Side-chain edits in a minibinder against a Clostridium polyketide cyclase family protein

The starting design was a helical minibinder of 73 residues, set against a Clostridium protein of the polyketide cyclase / dehydrase and lipid transport family. All structures and outcomes here are computed predictions, untested by experiment.

Target sequence: MYKFSNSIVIPKKLEDIFNLFVELKVFSIIWDHILNMEKLSEEPLGEGTKLRSIMLSDDIELQSTAEIIDFITNKIFTIKSKRGGVQTIYKYSFEKLDEGTLVQYLAEVNFDNFQEDLAEQIFEVIKEDDLNHLEKLQNYFTDELVCCVS

Starting binder: QRPATWSFAPFVGALMSSSPEEQRELLRPKKEFFERRIRSGEDVSPGSVSLLRTHLRLYAPDYGEEFERVLAQ

Here is the predicted structure of the unmutated complex.
């Protein structure tokens, strides 16, 4: 019921982009609040892998758990996270193009036991926070990190 | 240049699973952060300000009254 999507074409090899997800490095690139994402088991990364995120909110560390619920090498990476009645699912897909890689995601946010107006209010801020996260991924790959506008 | 935002799903989840004392401790630095940026004339997200006002009214009404005074200047 609360969903949004985005896409970008990144002029880099699909495998290089997908490897950031496999190495669990992508999350701190995309979300400013994430310090680290780590596996909770020794098994190879794949569908069913449980993760722990370490996040920072105004100098307060928060932890959350997540799970990879779909994983197809170089095609699909889907991560689910849930805490306190708020669940997010981000489904990333990757497609090779002549000019680079099409990276797309569908985000779904579900609320358990929230009033509708509060849930909508939270959803809109989550969506706003995510507006540029694919651009952050693109900027990671380019030496043109420095922007002359501030 | 993007306005400051504050909310993300794990923070809301933490707030909703916390005691009243913990809720106040989570909200206080967010209140202070936005007050400082507003006083200094820095851009803030209207959606984030609205959501913070709602959470302060619900979980820390004294902080909410203080925040409203900052918004009014």
């Amino acid at each position: 019921m609360y969903k949004f999507s985005n896409s970008i074409v990144i002029p880099k090899k699909l495998e290089d982009i997908f490897n950031l997800f496999v190495e669990l490095k992508v999350f701190s690139i995309i979300w400013d609040h994430i310090l680290n994402m780590e596996k909770l088991s020794e098994e190879p990364l794949g569908e069913g892998t449980k993760l722990r995120s370490i996040m920072l909110s105004d100098d307060i560390e928060l932890q959350s758990t997540a799970e990879i619920i779909d994983f197809i090498t170089n095609k699909i990476f889907t991560i689910k996270s849930k805490r306190g009645g708020v669940q997010t699912i981000y489904k990333y897909s990757f497609e090779k193009l002549d000019e680079g890689t099409l990276v797309q995601y569908l985000a779904e946010v579900n609320f358990d036991n929230f009033q509708e107006d509060l849930a909508e209010q939270i959803f809109e801020v989550i969506k706003e926070d995510d507006l540029n996260h694919l651009e952050k991924l693109q900027n990671y790959f380019t030496d043109e990190l420095v922007c002359c506008v501030s | 240049q993007r306005p400051a935002t504050w909310s993300f799903a794990p923070f809301v989840g933490a707030l909703m699973s916390s005691s009243p004392e913990e809720q106040r401790e989570l909200l206080r630095p967010k209140k202070e952060f936005f007050e400082r940026r507003i006083r200094s004339g820095e851009d803030v997200s209207p959606g984030s300000v609205s959501l913070l006002r709602t959470h302060l009214r619900l979980y820390a009404p004294d902080y909410g009254e203080e925040f409203e005074r900052v918004l009014a200047q």

The binder's first helix met a largely hydrophobic surface that included target Met55, Leu62, Val86 and Phe114. Its second helix lay against target Asp58 and Ile60, and its third against the target helix bearing Gln121, Ile122 and Val125, while its loops hydrogen-bonded to target Glu128 and Asp129. Each edited binder was compared with the reference, meaning the best design so far.

For G13F, the prediction was far weaker binding. Binder Gly13, in the first helix, had grazed target Arg83, Gly84 and Val86, and with phenylalanine there the binder could not be placed reliably. The ring probably needed more room than this close approach allowed.

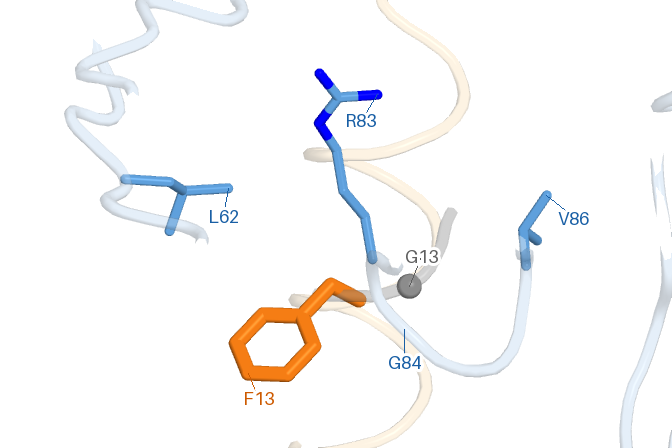
G13F is shown near target Arg83, Gly84 and Val86, with the old side chain gray, the new one orange and target residues blue. Here and below, any dashes link polar atoms that lie close in one sampled model; the text counts only contacts that most of the models share.

With S45D, the binder was expected to bind far less tightly. Its loop residue Ser45 had hydrogen-bonded to target Glu128, and the variant found no dependable pose. Aspartate likely replaced a hydrogen-bond donor with a charge that repelled the glutamate.

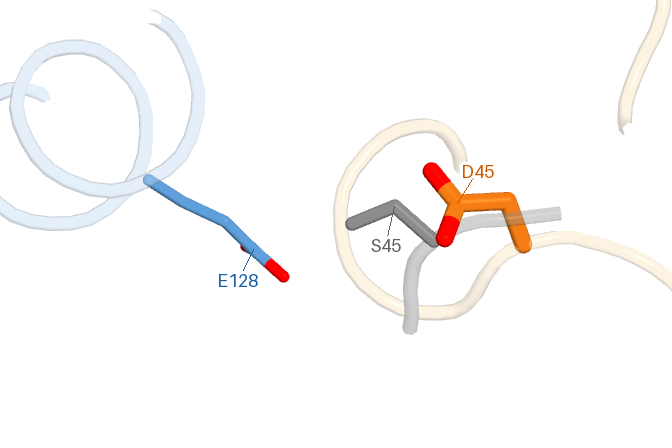
S45D is shown beside target Glu128.

F8L+P10W+L26F+T54M was expected to weaken binding greatly. Binder Phe8 and Pro10 had both rested on target Met55, binder Leu26 had met target Ile60, and binder Thr54 had hydrogen-bonded to target Gln121. No convincing complex emerged, and the blame could not be divided among the edits.

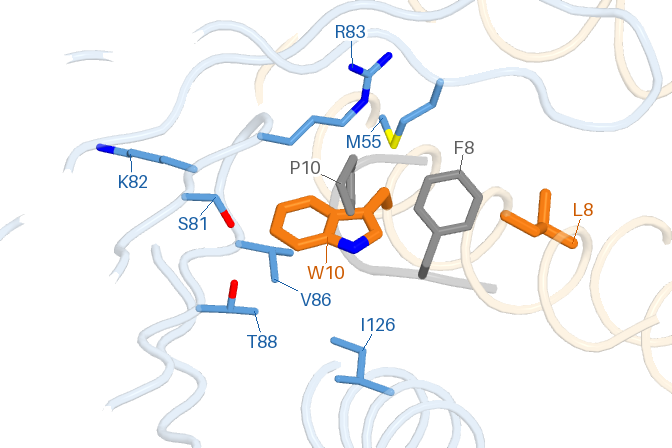
P10W and F8L are shown with target Met55, Arg83 and Val86.

The forecast for S7R+F8A+G13A+A14I was much poorer binding. These edits, in and just before the first helix, altered side chains lying against target Val125, His33 and Leu62, among others. The binder's placement became uncertain, leaving each edit's effect unknown.

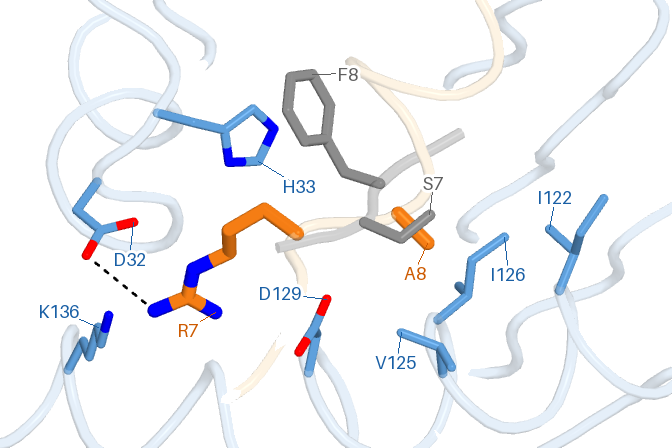
F8A and S7R are shown with target His33, Val125 and Asp129.

With Q1M+M16F+P29Y+G47M, predicted binding fell sharply. Binder Met16 had leaned on target Phe114, binder Pro29 on target Asp58, and binder Gly47 had skimmed target Val125, while binder Gln1 had no lasting partner. Added bulk may have crowded the interface, but no trustworthy pose remained to show it.

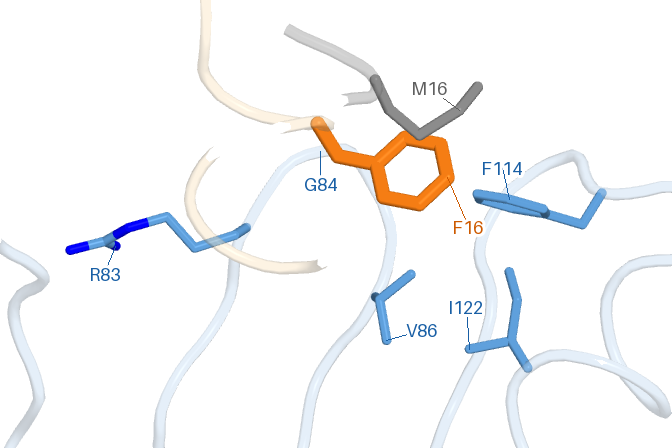
M16F is shown with target Gly84, Val86 and Phe114.

F8A alone was expected to improve binding greatly. At the start of the binder's first helix, Phe8 had touched target His33, Met55 and Ser57. Alanine instead sat on target Val125 and hydrogen-bonded through its backbone to target Asp129. Binder Trp6 gained the same contacts, and binder Ser7 bonded to target His33. The smaller side chain apparently let this segment settle against the target helix, a benefit hidden in the earlier combination. This design became the reference.

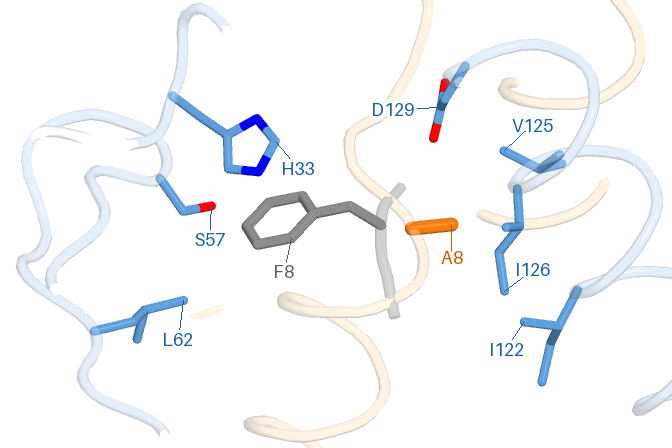
F8A is shown with target His33, Ser57, Val125 and Asp129.

For G13Y+P29I, the computed result was far weaker binding, with no reliable pose. Tyrosine put a ring beside target Arg83, Gly84 and Val86, plausibly crowding them as phenylalanine had, although replacing binder Pro29 beside target Asp58 may have contributed.

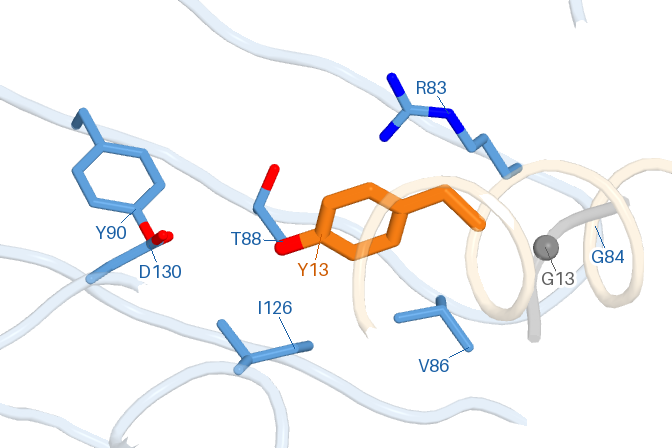
G13Y is shown with target Arg83, Gly84 and Val86.

With W6L+S7N+P29K+G47K, the binder was expected to bind more tightly. Its Lys47 formed a salt bridge from the third helix to target Glu124, where glycine had only brushed target Val125. Binder Asn7 stayed against target His33 and hydrogen-bonded to target Ser57 and Asp129, while position 29 moved from target Asp58 to Ile60. Binder Leu6 kept only faint contacts. Positive charge seemed well suited to these acidic surroundings, though no edit was isolated. All four were carried forward.

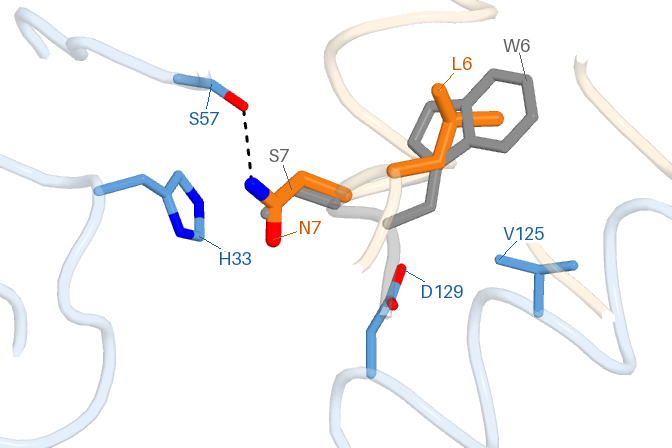
S7N and W6L are shown with target His33, Ser57, Val125 and Asp129.

K30M+H55L was expected to improve binding. Binder Met30 kept lysine's packing on target Ile60 but gave up its bonds to target Ser57 and Asp58, and binder Arg36 now paired with that aspartate. Binder Lys29 gained a hydrogen bond to the backbone of target Asp59. In the third helix, position 55 left target Ile122 and merely grazed target Leu118. The contacts did not reveal which edit helped, and both entered the reference.

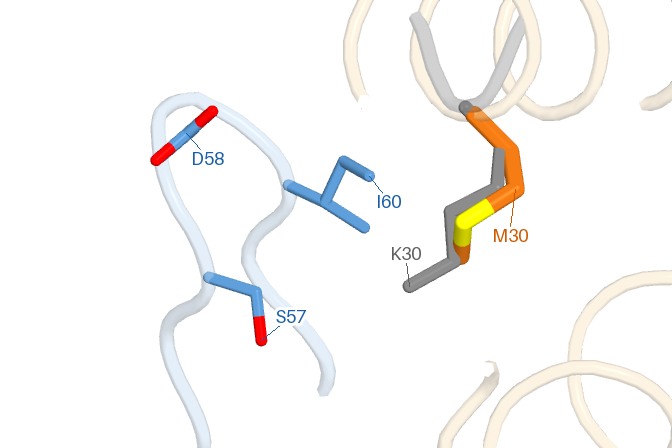
K30M is shown with target Ser57, Asp58 and Ile60.

For R2G, the prediction was that binding held. Neither arginine nor glycine made lasting contact from this loop position near the binder's amino terminus, and the reference was kept.

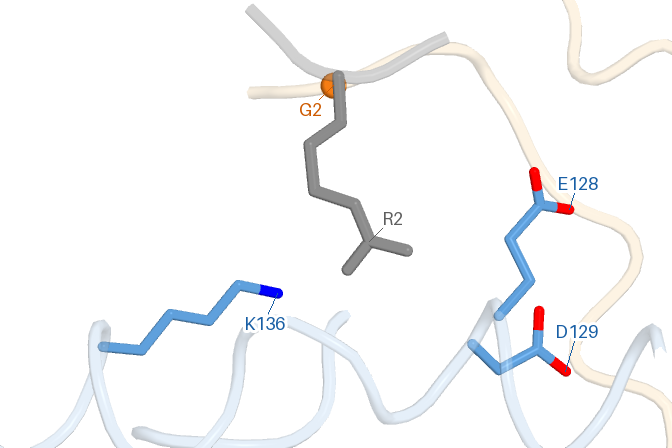
R2G is shown with target Glu128, Asp129 and Lys136.

With L6F+F33N+L51N+T54S, the binder was expected to bind far less tightly. Its Leu51 had spanned target Gln121, Ile122 and Val125, whereas asparagine met only the valine, and binder Ser54 lacked threonine's hydrogen bond to target Gln121. Contacts at positions 6 and 33 changed little. The pose shifted, and binder Val12 left target Val86 and Phe114. A loosened third helix was a plausible cause.

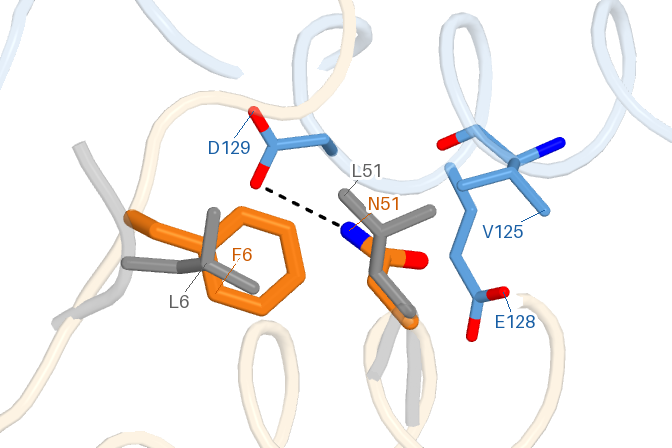
L51N and L6F are shown with target Val125, Glu128 and Asp129, the old binder overlaid on the new pose.

G13A was expected to leave binding about as it was. The added methyl group rested on target Arg83, which glycine had scarcely reached. The site seemed to have room for a small side chain without rewarding it, and the reference kept glycine.

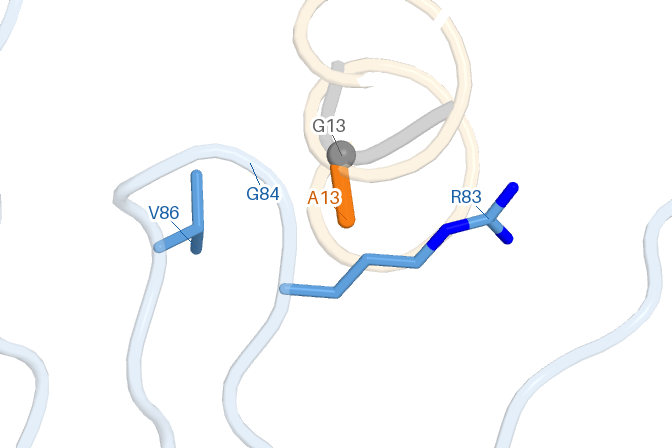
G13A is shown with target Arg83, Gly84 and Val86.

The forecast for A9V+P10Y+S50Q+T54Q was much weaker binding. Binder Ser50 and Thr54 had both hydrogen-bonded to target Gln121, and neither longer glutamine did. Binder Tyr10 reached beyond target Met55 to His33 and Arg83, but binder Val9 lost alanine's packing on target Ile126, and binder Thr5 and Ala8 lost their bonds to target Asp129. The extra packing apparently could not repay these losses.

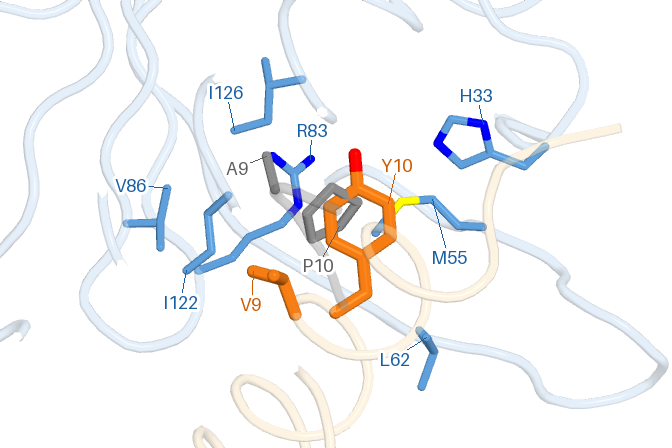
P10Y and A9V are shown with target His33, Met55, Arg83 and Ile126.

With R2Y, the binder was expected to bind about as tightly. Unlike arginine, tyrosine lay against target Asn132 and Lys136 and hydrogen-bonded to target Glu135. Contacts from a presumably flexible chain end may be worth little, and the edit was not retained.

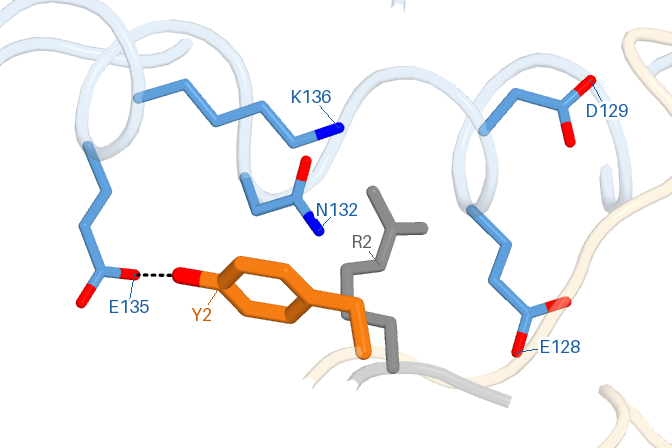
R2Y is shown with target Asn132, Glu135 and Lys136.

G13D+A14W was expected to weaken binding greatly. Both first-helix positions had made only light contact. Binder Asp13 now hydrogen-bonded to the backbone of target Arg83, Gly84 and Gly85, and binder Trp14 covered target Leu62 and Gln63. However, binder Met16 left target Gly84, and binder Lys29 left target Asp59. Stripping water from a carboxylate, or accommodating the indole, may have cost more than the new contacts returned.

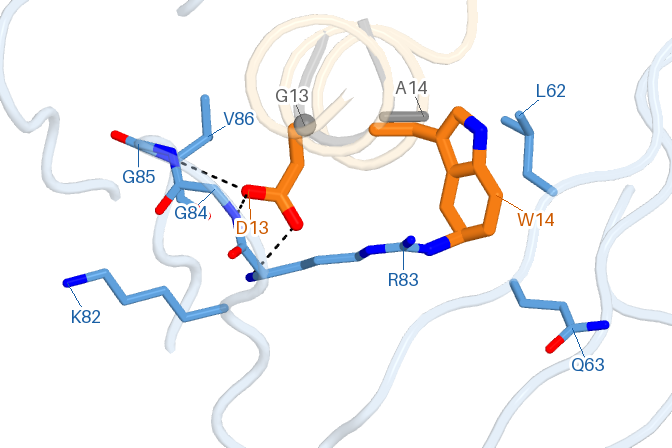
G13D and A14W are shown with target Leu62, Gln63, Arg83, Gly84 and Gly85.

For T5S+A14E+M30K+F33V, predicted binding held steady. Binder Ser5 preserved the hydrogen bond to target Asp129, binder Val33 still met target Asp58, and binder Glu14 added a salt bridge to target Arg83. Binder Lys30 regained target Ser57 and Asp58, while binder Arg36 lost its bridge and binder Lys29 its backbone partner. The polar contacts seemed to have been traded evenly, and the reference stood.

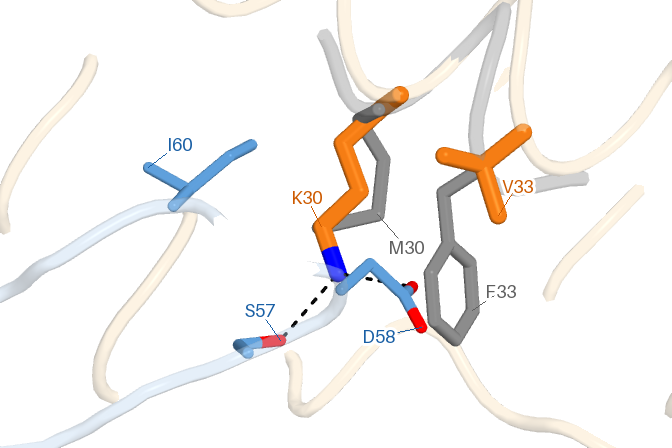
M30K and F33V are shown with target Ser57, Asp58 and Ile60.

With L58V, predicted affinity was essentially unchanged. Binder Leu58, in the third helix, had only skimmed target Leu118, so the shorter valine probably lost little by falling out of reach. The reference kept leucine.

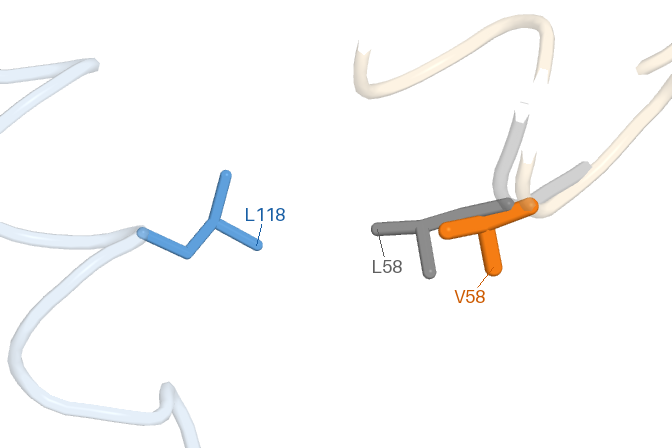
L58V is shown near target Leu118.

A9L was expected to weaken binding. Leucine kept alanine's contact with target Ile126 and extended to target Val86 and Thr88, but binder Val12 lost its own place on that valine, and binder Lys29 parted from target Asp59. The larger side chain appeared to displace its neighbour in the first helix.

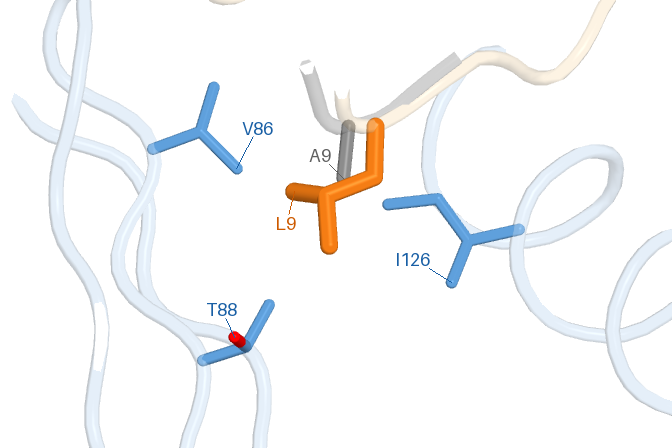
A9L is shown with target Val86, Thr88 and Ile126.

For N7V+L26Q+K29M+L58I, the prediction was poorer binding. Binder Met29 still met target Ile60 but lacked lysine's hydrogen bond to the backbone of target Asp59. Binder Val7 sat more firmly on target His33, while positions 26 and 58 remained marginal. Binder Ala8 also lost its bond to target Asp129, and binder Arg37 its bridge to target Asp58. Together these polar losses may explain the decline.

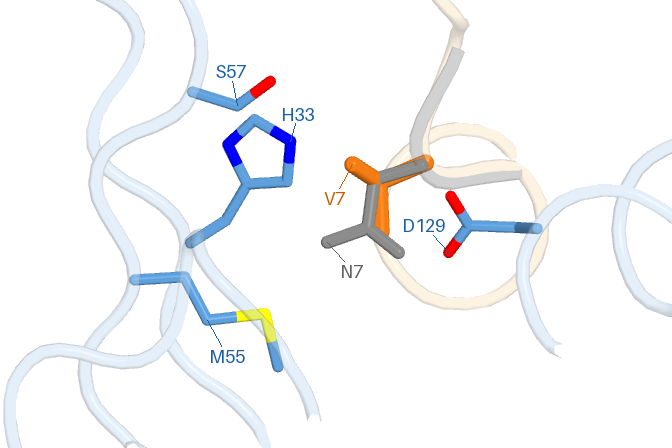
N7V is shown with target His33, Met55, Ser57 and Asp129.

The best design overall carried W6L+S7N+F8A+P29K+K30M+G47K+H55L. Its interface was modelled with confidence, and it was predicted to bind far better than the start.

Final binder: QRPATLNAAPFVGALMSSSPEEQRELLRKMKEFFERRIRSGEDVSPKSVSLLRTLLRLYAPDYGEEFERVLAQ

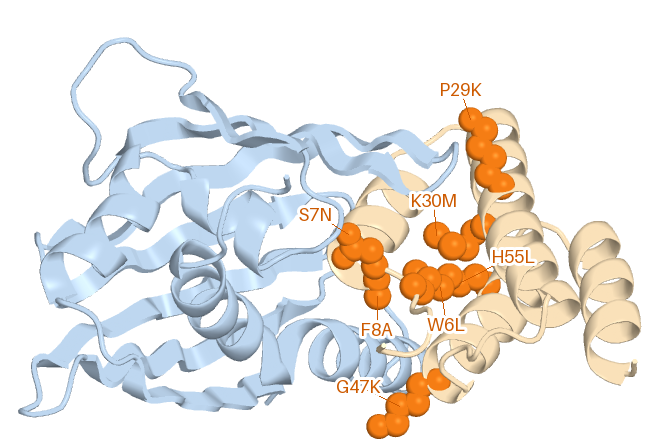
The final complex is shown with the target pale blue, the binder pale orange and side chains that differ from the start as orange spheres.

The predictions favored a compact, nonpolar face on the binder's first helix: Ala8 on target Val125, Ala9 on target Ile126, Pro10 on target Met55, and Val12 and Met16 around target Phe114. Alanine at position 8 was the only gain traced to a single edit, and position 13 accepted glycine or alanine. On the third helix, they favored hydrophobic Leu51 against target Ile122 and Val125, with the short hydroxyl side chains of binder Ser50 and Thr54 bonding to target Gln121.

Around that core, they favored hydrogen-bond donors and positive charges facing the target's acids. Binder Thr5 and the Ala8 backbone met target Asp129, binder Ser45 met target Glu128, and binder Lys47 met target Glu124. On the second helix, Lys29, Arg36 and Arg37 engaged the target's Asp58 and Asp59 loop, with binder Met30 on target Ile60. The predictions disfavored bulk at binder positions 8, 9 and 13, an acid at position 45, and combinations that surrendered the hydrogen bonds to target Gln121 or Asp129.